Interviewer: The target is a glutaredoxin domain-containing protein from a Nitrospinota bacterium: MEVSVQASSRKDVVDEGNVDSLLDGVADVYSTKSRKVIHLNIKKENPAREDVLALLMGRSGTLRAPVIKHRNTLIVGFDEETYAKVLQ

The starting nanobody, numbered sequentially along its chain, is: QVQLVESGGGLVQPGRSLRLSCAASGYSVSTFRSAWYRQAPGKQRELVASILGDGSTEYADSVKGRFTISRDNGKNTVYLQMNSLKPEDTAVYYCNVDNRNYWGQGTQVTVSS

Structure prediction before any mutation:
């Protein structure tokens, strides 16, 4: 299980310029904003990169926290049910 | 910033082979669609081959059975293996990602006796 916490240092900021290594090999993305969870399967839906980044980034253009990458699934934002389902 | 660098073009005789490479930075070729296009003098740029995030491929009819698109996800690089080259394949070949949003500089392929 991989857990990433966005650091407070500006050197650890993840944005559109450095996020693609995190996306390498990812098929499923779960993005939680407020109380809403959005699920996207990149491999089946073939979305534009820009649309995927819109799910991952906050208003500042940086990756929202918390972040987990487990196998081919990326989770951004916290939702207890999503964590339980994906990380079982 | 997305950057694409093509290489591998050149002058070859008909029937020979070339392998084109497109090294990407700032864009995940394992996750997203990549494609090769070509443009001959006086013609519109046309799709040659594409590979989707799921690994499925598409080819122009004129190159089916002769060209193969592939990728090395560890090197974040897309390839175009071009076999049985014909004079009609002469063109500048361009790597393209993000549905025509980002293009490489192009690499010239010339097939001539």
């Amino acid at each position: 299980m991989e857990v990433s916490v966005q650091a407070s240092s500006r050197k650890d900021v993840v944005d559109e310029g450095n996020v693609d290594s995190l996306l390498d090999g990812v098929a499923d993305v779960y993005s939680t904003k407020s109380r809403k969870v959005i699920h996207l399967n990149i491999k089946k839906e073939n979305p534009a990169r820009e649309d995927v980044l819109a799910l991952l980034m906050g208003r500042s253009g940086t990756l929202r926290a918390p972040v987990i990458k487990h196998r081919n699934t990326l989770i951004v934002g916290f939702d207890e049910e999503t964590y339980a389902k994906v990380l079982q | 910033q997305v950057q694409l660098v093509e290489s591998g073009g050149g002058l070859v005789q008909p029937g020979r082979s070339l392998r084109l490479s497109c090294a990407a930075s700032g864009y995940s070729v394992s996750t997203f669609r990549s494609a090769w296009y070509r443009q001959a003098p006086g013609k519109q740029r046309e799709l040659v081959a594409s590979i989707l995030g799921d690994g499925s491929t598409e080819y122009a009819d004129s190159v089916k059975g002769r060209f193969t698109i592939s990728r090395d996800n560890g090197k974040n690089t897309v390839y175009l293996q071009m076999n049985s080259l014909k004079p009609e394949d002469t063109a500048v070949y361009y790597c393209n990602v993000d549905n025509r949003n980002y293009w490489g500089q192009g690499t010239q392929v010339t097939v001539s006796s």

Designer: All structures and binding effects here are computed estimates that experiments would have to confirm.

Interviewer: What does S28R/S30N/F32K/D98Y do to the binder?

Designer: It severely underperforms in silico and has no reliable placement, so the starting design remains the current lead. There, Ser28 and Ser30 in CDR1 hydrogen-bond to target Asp24, and Asp98 in CDR3 to the backbone of target Arg49. Phe32 nestles among target Leu23, Ile42, Arg49 and Val52. A charged lysine probably suits that largely greasy patch poorly, but no swap is isolated.

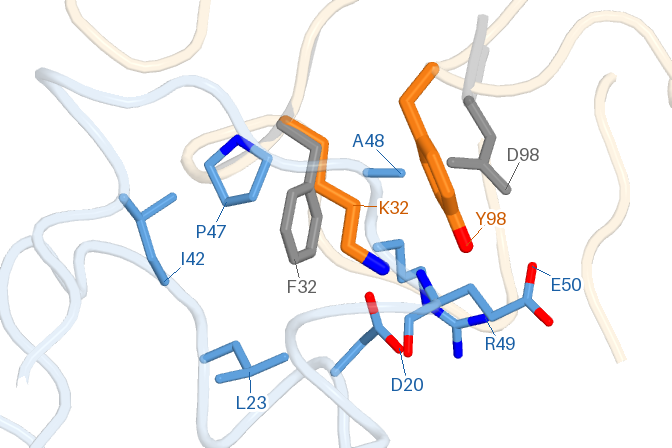
F32K and D98Y are overlaid on the earlier pose near target Leu23, Ile42 and Arg49, with old side chains gray, new ones orange and target residues blue. Only one of the repeated predictions is pictured each time, with dashes for its possible hydrogen bonds; the description keeps to bonds found in a majority of the models.

Interviewer: And G26T, in CDR1?

Designer: Predicted binding is improved, making this the current lead. Gly26 made a backbone hydrogen bond to target Arg49, whereas threonine has a side chain to rest against target Gly17. Elsewhere, some CDR1 hydrogen bonds disappear while CDR2 gains backbone bonds to target Asn46, so the benefit may involve a wider resettling.

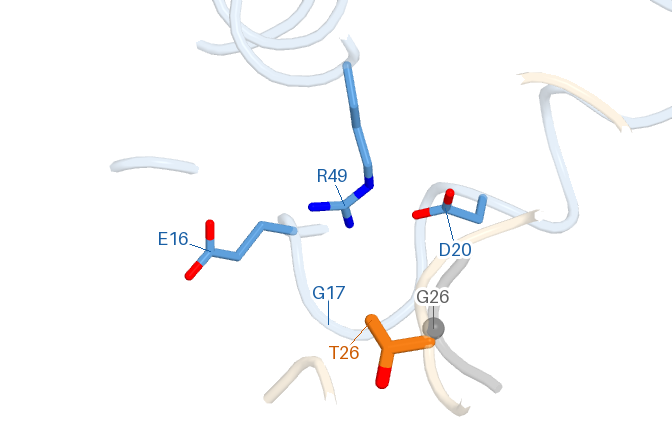
G26T is shown with target Glu16, Gly17, Asp20 and Arg49.

Interviewer: How does R100Y fare in CDR3?

Designer: It ranks lower and is dropped. Neither side chain holds a steady contact with the target. CDR1 regains some hydrogen bonds and CDR2 loses its backbone bonds to target Asn46, but no direct contact explains the result.

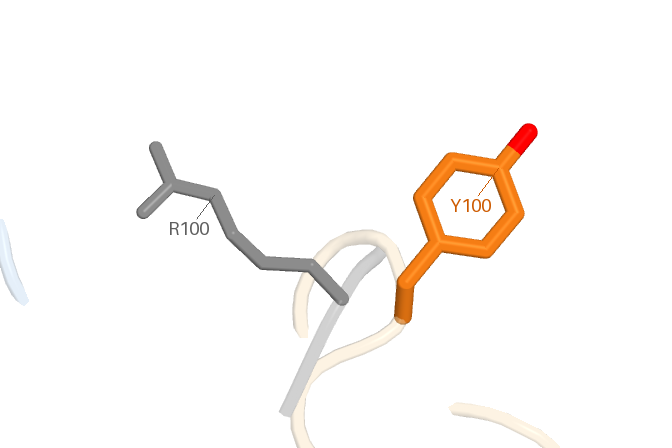
R100Y is shown with the old binder overlaid on the new pose and no target residue close enough to draw.

Interviewer: What about L52H/G53T in CDR2?

Designer: The pair is predicted to be very harmful and is not kept. Leu52 leans against target Asn46, and the Gly53 backbone hydrogen-bonds to the same residue. A polar ring or a branched threonine could disturb that fit, though the mutant's position is too uncertain to tell.

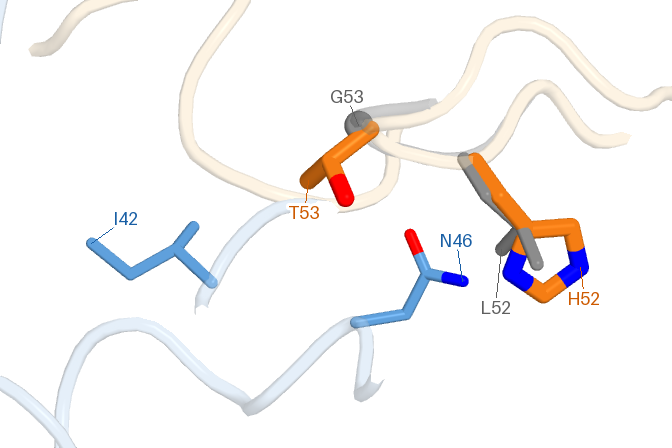
L52H and G53T are overlaid on the earlier pose beside target Ile42 and Asn46.

Interviewer: What happens with S30R?

Designer: Predicted binding is sharply reduced, so serine stays. Ser30 only brushes target Asp24 and Lys43, while arginine forms a salt bridge with Asp24 and lies against target Gly25. However, Phe32 loses target Ala48, and CDR2 loses its backbone bonds to target Asn46. An attractive charge pair may come at the expense of the surrounding fit.

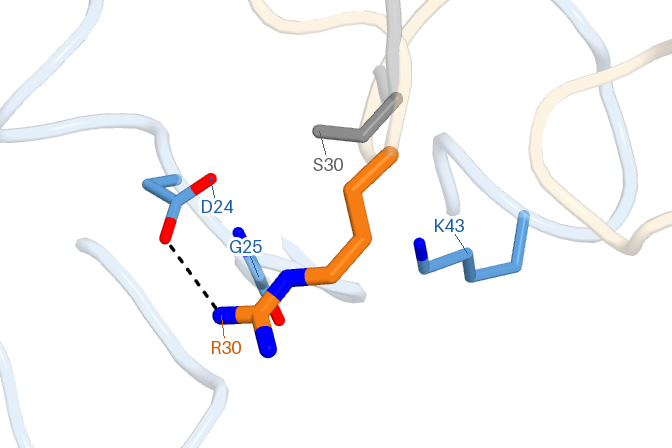
S30R is shown with target Asp24, Gly25 and Lys43.

Interviewer: And T26M/S28Q/F32M/D98N?

Designer: That mutant ranks far lower and is discarded, with no dependable binding geometry. Asparagine could ease the repulsion between Asp98 and target Glu50. But longer side chains replace the small ones against target Gly17 and Asp20, and flexible methionine replaces the flat Phe32 ring. Any of these could contribute.

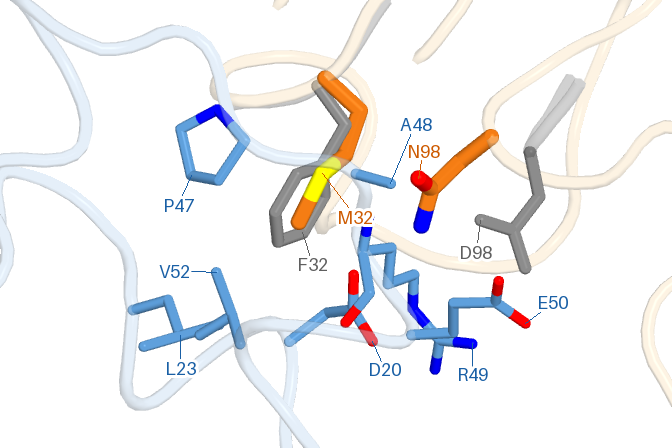
F32M and D98N are overlaid on the earlier pose near target Leu23, Arg49, Glu50 and Val52.

Interviewer: How does T26N/R100E compare?

Designer: It underperforms in silico, leaving the current lead in place. The more polar Asn26 only grazes target Gly17, where threonine sat snugly, and position 100 still has no lasting contact. Ser28 also loses its packing against target Asp20, and Asn101 its hydrogen bond to target Glu50. New CDR1 hydrogen bonds apparently don't compensate.

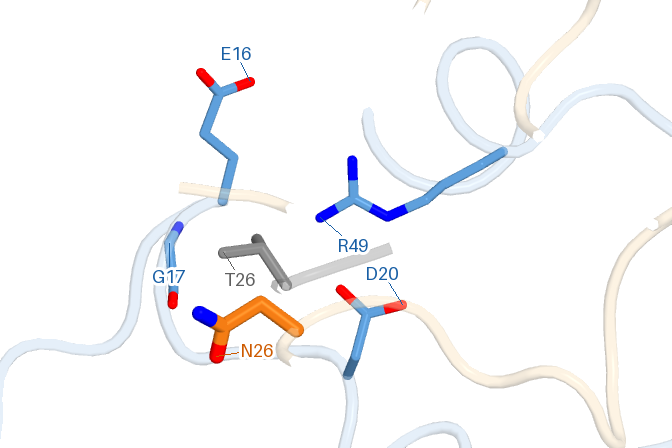
T26N is shown with target Glu16, Gly17, Asp20 and Arg49.

Interviewer: What comes of S30W/L52E/D54T/D98L?

Designer: Predicted binding is greatly reduced, and none of these swaps is kept. They put a bulky ring near target Asp24, alter both Leu52 and Asp54 where they meet target Asn46, and set a greasy side chain beside target Glu50. Without a trustworthy structure, their effects can't be separated.

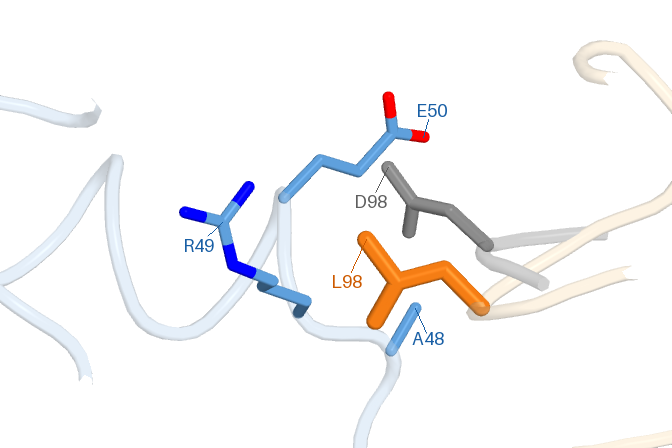
D98L is overlaid on the earlier pose beside target Ala48, Arg49 and Glu50.

Interviewer: And F32Y alone?

Designer: It ranks far lower, so phenylalanine stays. In the current lead, that ring sits against target Leu23, Ala48, Arg49 and Val52. Tyrosine adds just a hydroxyl, yet the binder no longer settles convincingly. I infer that the patch lacks room for it, or a hydrogen-bond partner to make up for burying it.

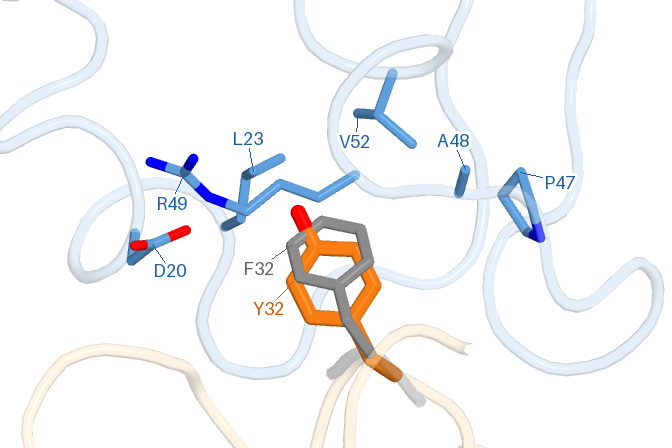
F32Y is shown with target Leu23, Ala48, Arg49 and Val52.

Interviewer: What does S30D do?

Designer: It is predicted to be harmful and is dropped. Unlike the lightly touching serine, aspartate forms a salt bridge with target Lys43 and a hydrogen bond to the backbone of target Gly25. It also sits near the negative target Asp24. With opposite charges flanking this position, either charge on the binder may meet some repulsion.

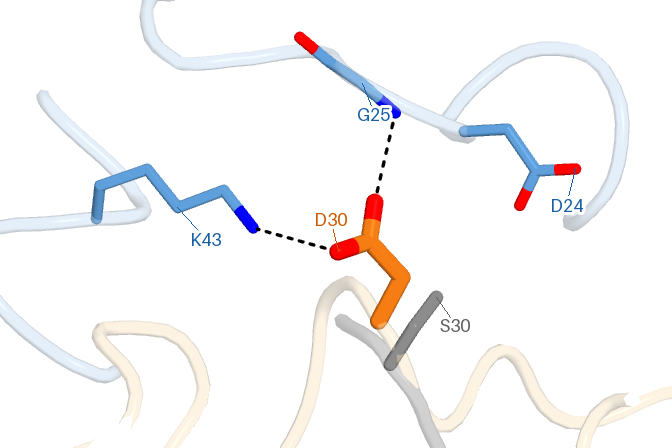
S30D is shown with target Asp24, Gly25 and Lys43.

Interviewer: How about S28D/R100N?

Designer: This mutant heavily underperforms in silico and is set aside, its placement unresolved. Ser28 lies against target Asp20, with target Asp24 nearby, so another carboxylate could be repelled. Arg100 has no steady contact to lose, though this pair alone can't assign the blame.

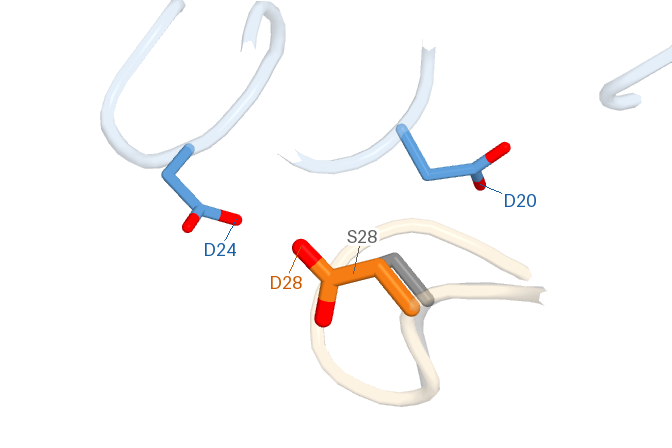
S28D is overlaid on the earlier pose beside target Asp20 and Asp24.

Interviewer: And G53N/R100N?

Designer: It ranks higher, and both swaps join Thr26 in the current lead. Asn53 keeps glycine's backbone bond to target Asn46, fits against target Ile42 and Asn46, and hydrogen-bonds to the backbone of target Ile42 and Pro47. An amide suits exposed backbone because it can both donate and accept. Leu52 and Asp54 lose contacts with target Asn46, while CDR1 gains hydrogen bonds. Asn100 has no steady partner, making Asn53 the plausible but unproven contributor. That Asn100 is tolerated here also points toward S28D as the previous mutant's problem.

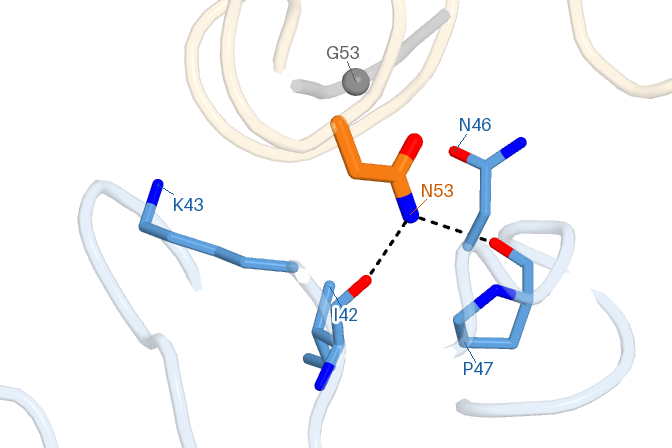
G53N is shown with target Ile42, Lys43, Asn46 and Pro47.

Interviewer: What about N99S in CDR3?

Designer: Predicted binding is essentially unchanged, and the current lead keeps asparagine. Both small polar side chains merely skim target Ala48, so there seems little to gain or lose between them.

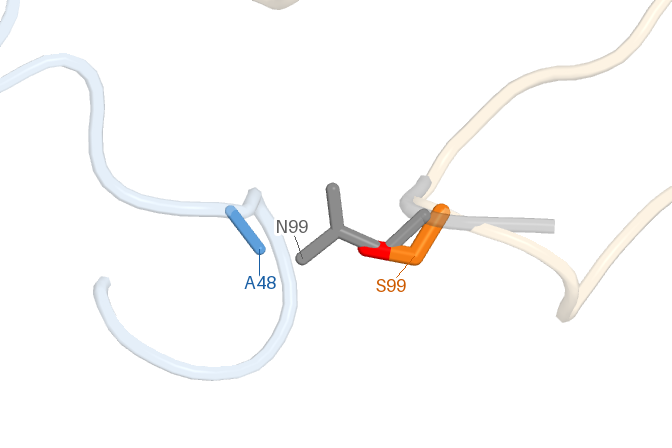
N99S is shown with target Ala48.

Interviewer: And N99I?

Designer: That swap is predicted to be strongly harmful and is rejected. No clear bound arrangement emerges, and the faint contact of Asn99 with target Ala48 doesn't explain why. A branched, hydrophobic side chain might distort the loop where asparagine and serine don't.

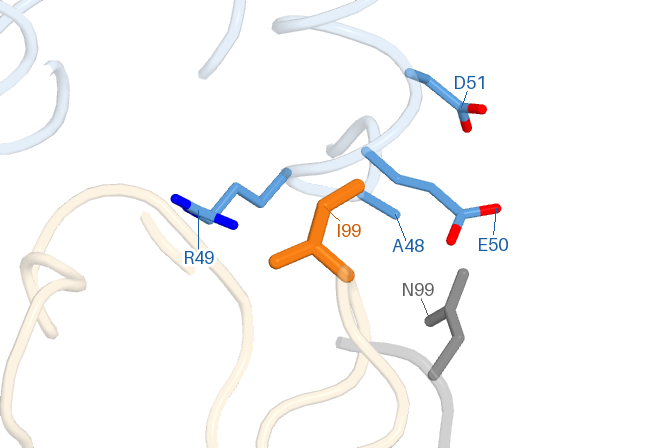
N99I is overlaid on the earlier pose near target Ala48, Arg49, Glu50 and Asp51.

Interviewer: How does T31I/S34T/D54A/N99S fare?

Designer: It outperforms the current lead in silico and replaces it. In CDR1, Thr31 hydrogen-bonded to the backbone of target Leu23 and Gly25. Ile31 instead presses against target Asp20 and Leu23, plausibly extending the nonpolar contact beside Phe32. Ala54 touches target Lys43 as aspartate did, position 34 still has no steady contact, and Ser99 skims target Ala48. CDR1 loses hydrogen bonds to target Asp24 and Arg49 but gains one to Asp20, and Leu52 returns to target Asn46. N99S alone was harmless, but the credit belongs to the combination.

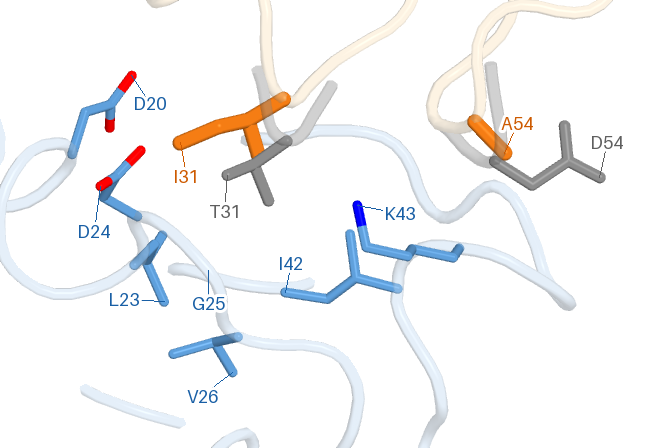
T31I and D54A are shown with target Asp20, Leu23, Gly25, Ile42 and Lys43.

Interviewer: What happens with Y27G/S28G/F32L/A54I?

Designer: It ranks far lower and is not adopted. Glycines remove the Tyr27 ring from target Arg49 and the Ser28 hydroxyl from target Asp20, and may loosen CDR1. Leu32 gives up an aromatic face, and Ile54 adds bulk by target Lys43. The modelled complex is too uncertain to say which matters most.

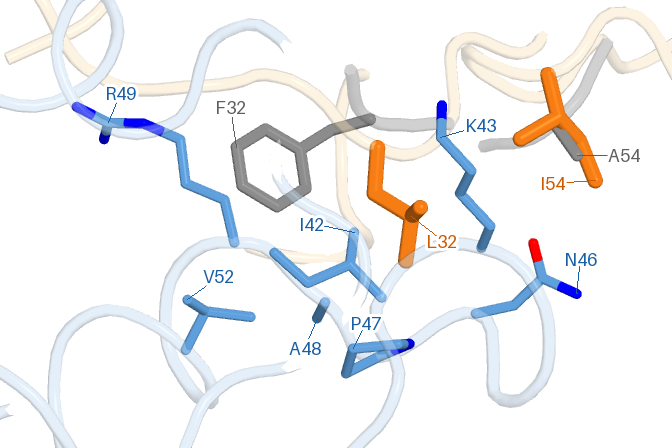
F32L and A54I are overlaid on the earlier pose near target Ile42, Lys43, Arg49 and Val52.

Interviewer: Which design is best overall?

Designer: The one carrying G26T/T31I/S34T/G53N/D54A/N99S/R100N, which ranks far higher than the start and has a confidently predicted interface: QVQLVESGGGLVQPGRSLRLSCAASTYSVSIFRTAWYRQAPGKQRELVASILNAGSTEYADSVKGRFTISRDNGKNTVYLQMNSLKPEDTAVYYCNVDSNNYWGQGTQVTVSS

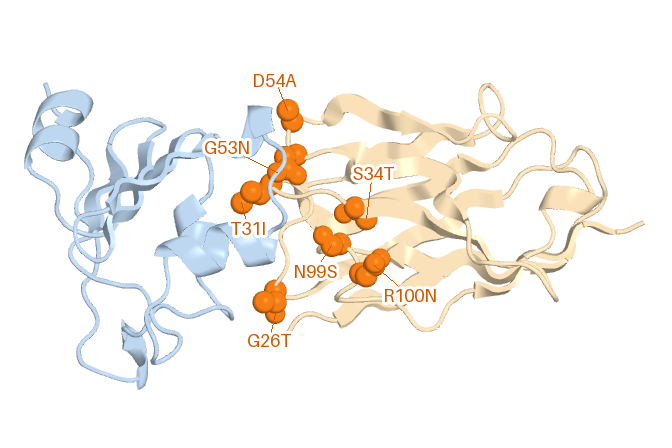
The whole final complex shows the target in pale blue and the binder in pale orange, with side chains that differ from the start as orange spheres.

Interviewer: So what does this target want from a binder?

Designer: The predictions favor a nonpolar center, with binder Phe32 against target Leu23, Arg49 and Val52, and Ile31 alongside. Around it, they favor Thr26 against target Gly17, the Tyr27 ring on target Arg49, and a small, neutral Ser28 bonding to target Asp20. In CDR2, the preferred design has the Asn53 amide at the backbone of target Ile42 and Pro47, with Leu52 on target Asn46 and Ala54 on target Lys43. In CDR3, Asp98 bonds to the backbone of target Arg49 and Glu50 despite the nearby like charge, and Asn101 also bonds to Glu50.

They disfavor a charge at binder position 30, even one that makes a salt bridge, as well as isoleucine at 99, tyrosine at 100 and probably an acid at 28. Every mutant replacing Phe32 ranks far lower, although only tyrosine is tested alone. Overall, predicted binding seems to depend more on close fit than on extra polar contacts.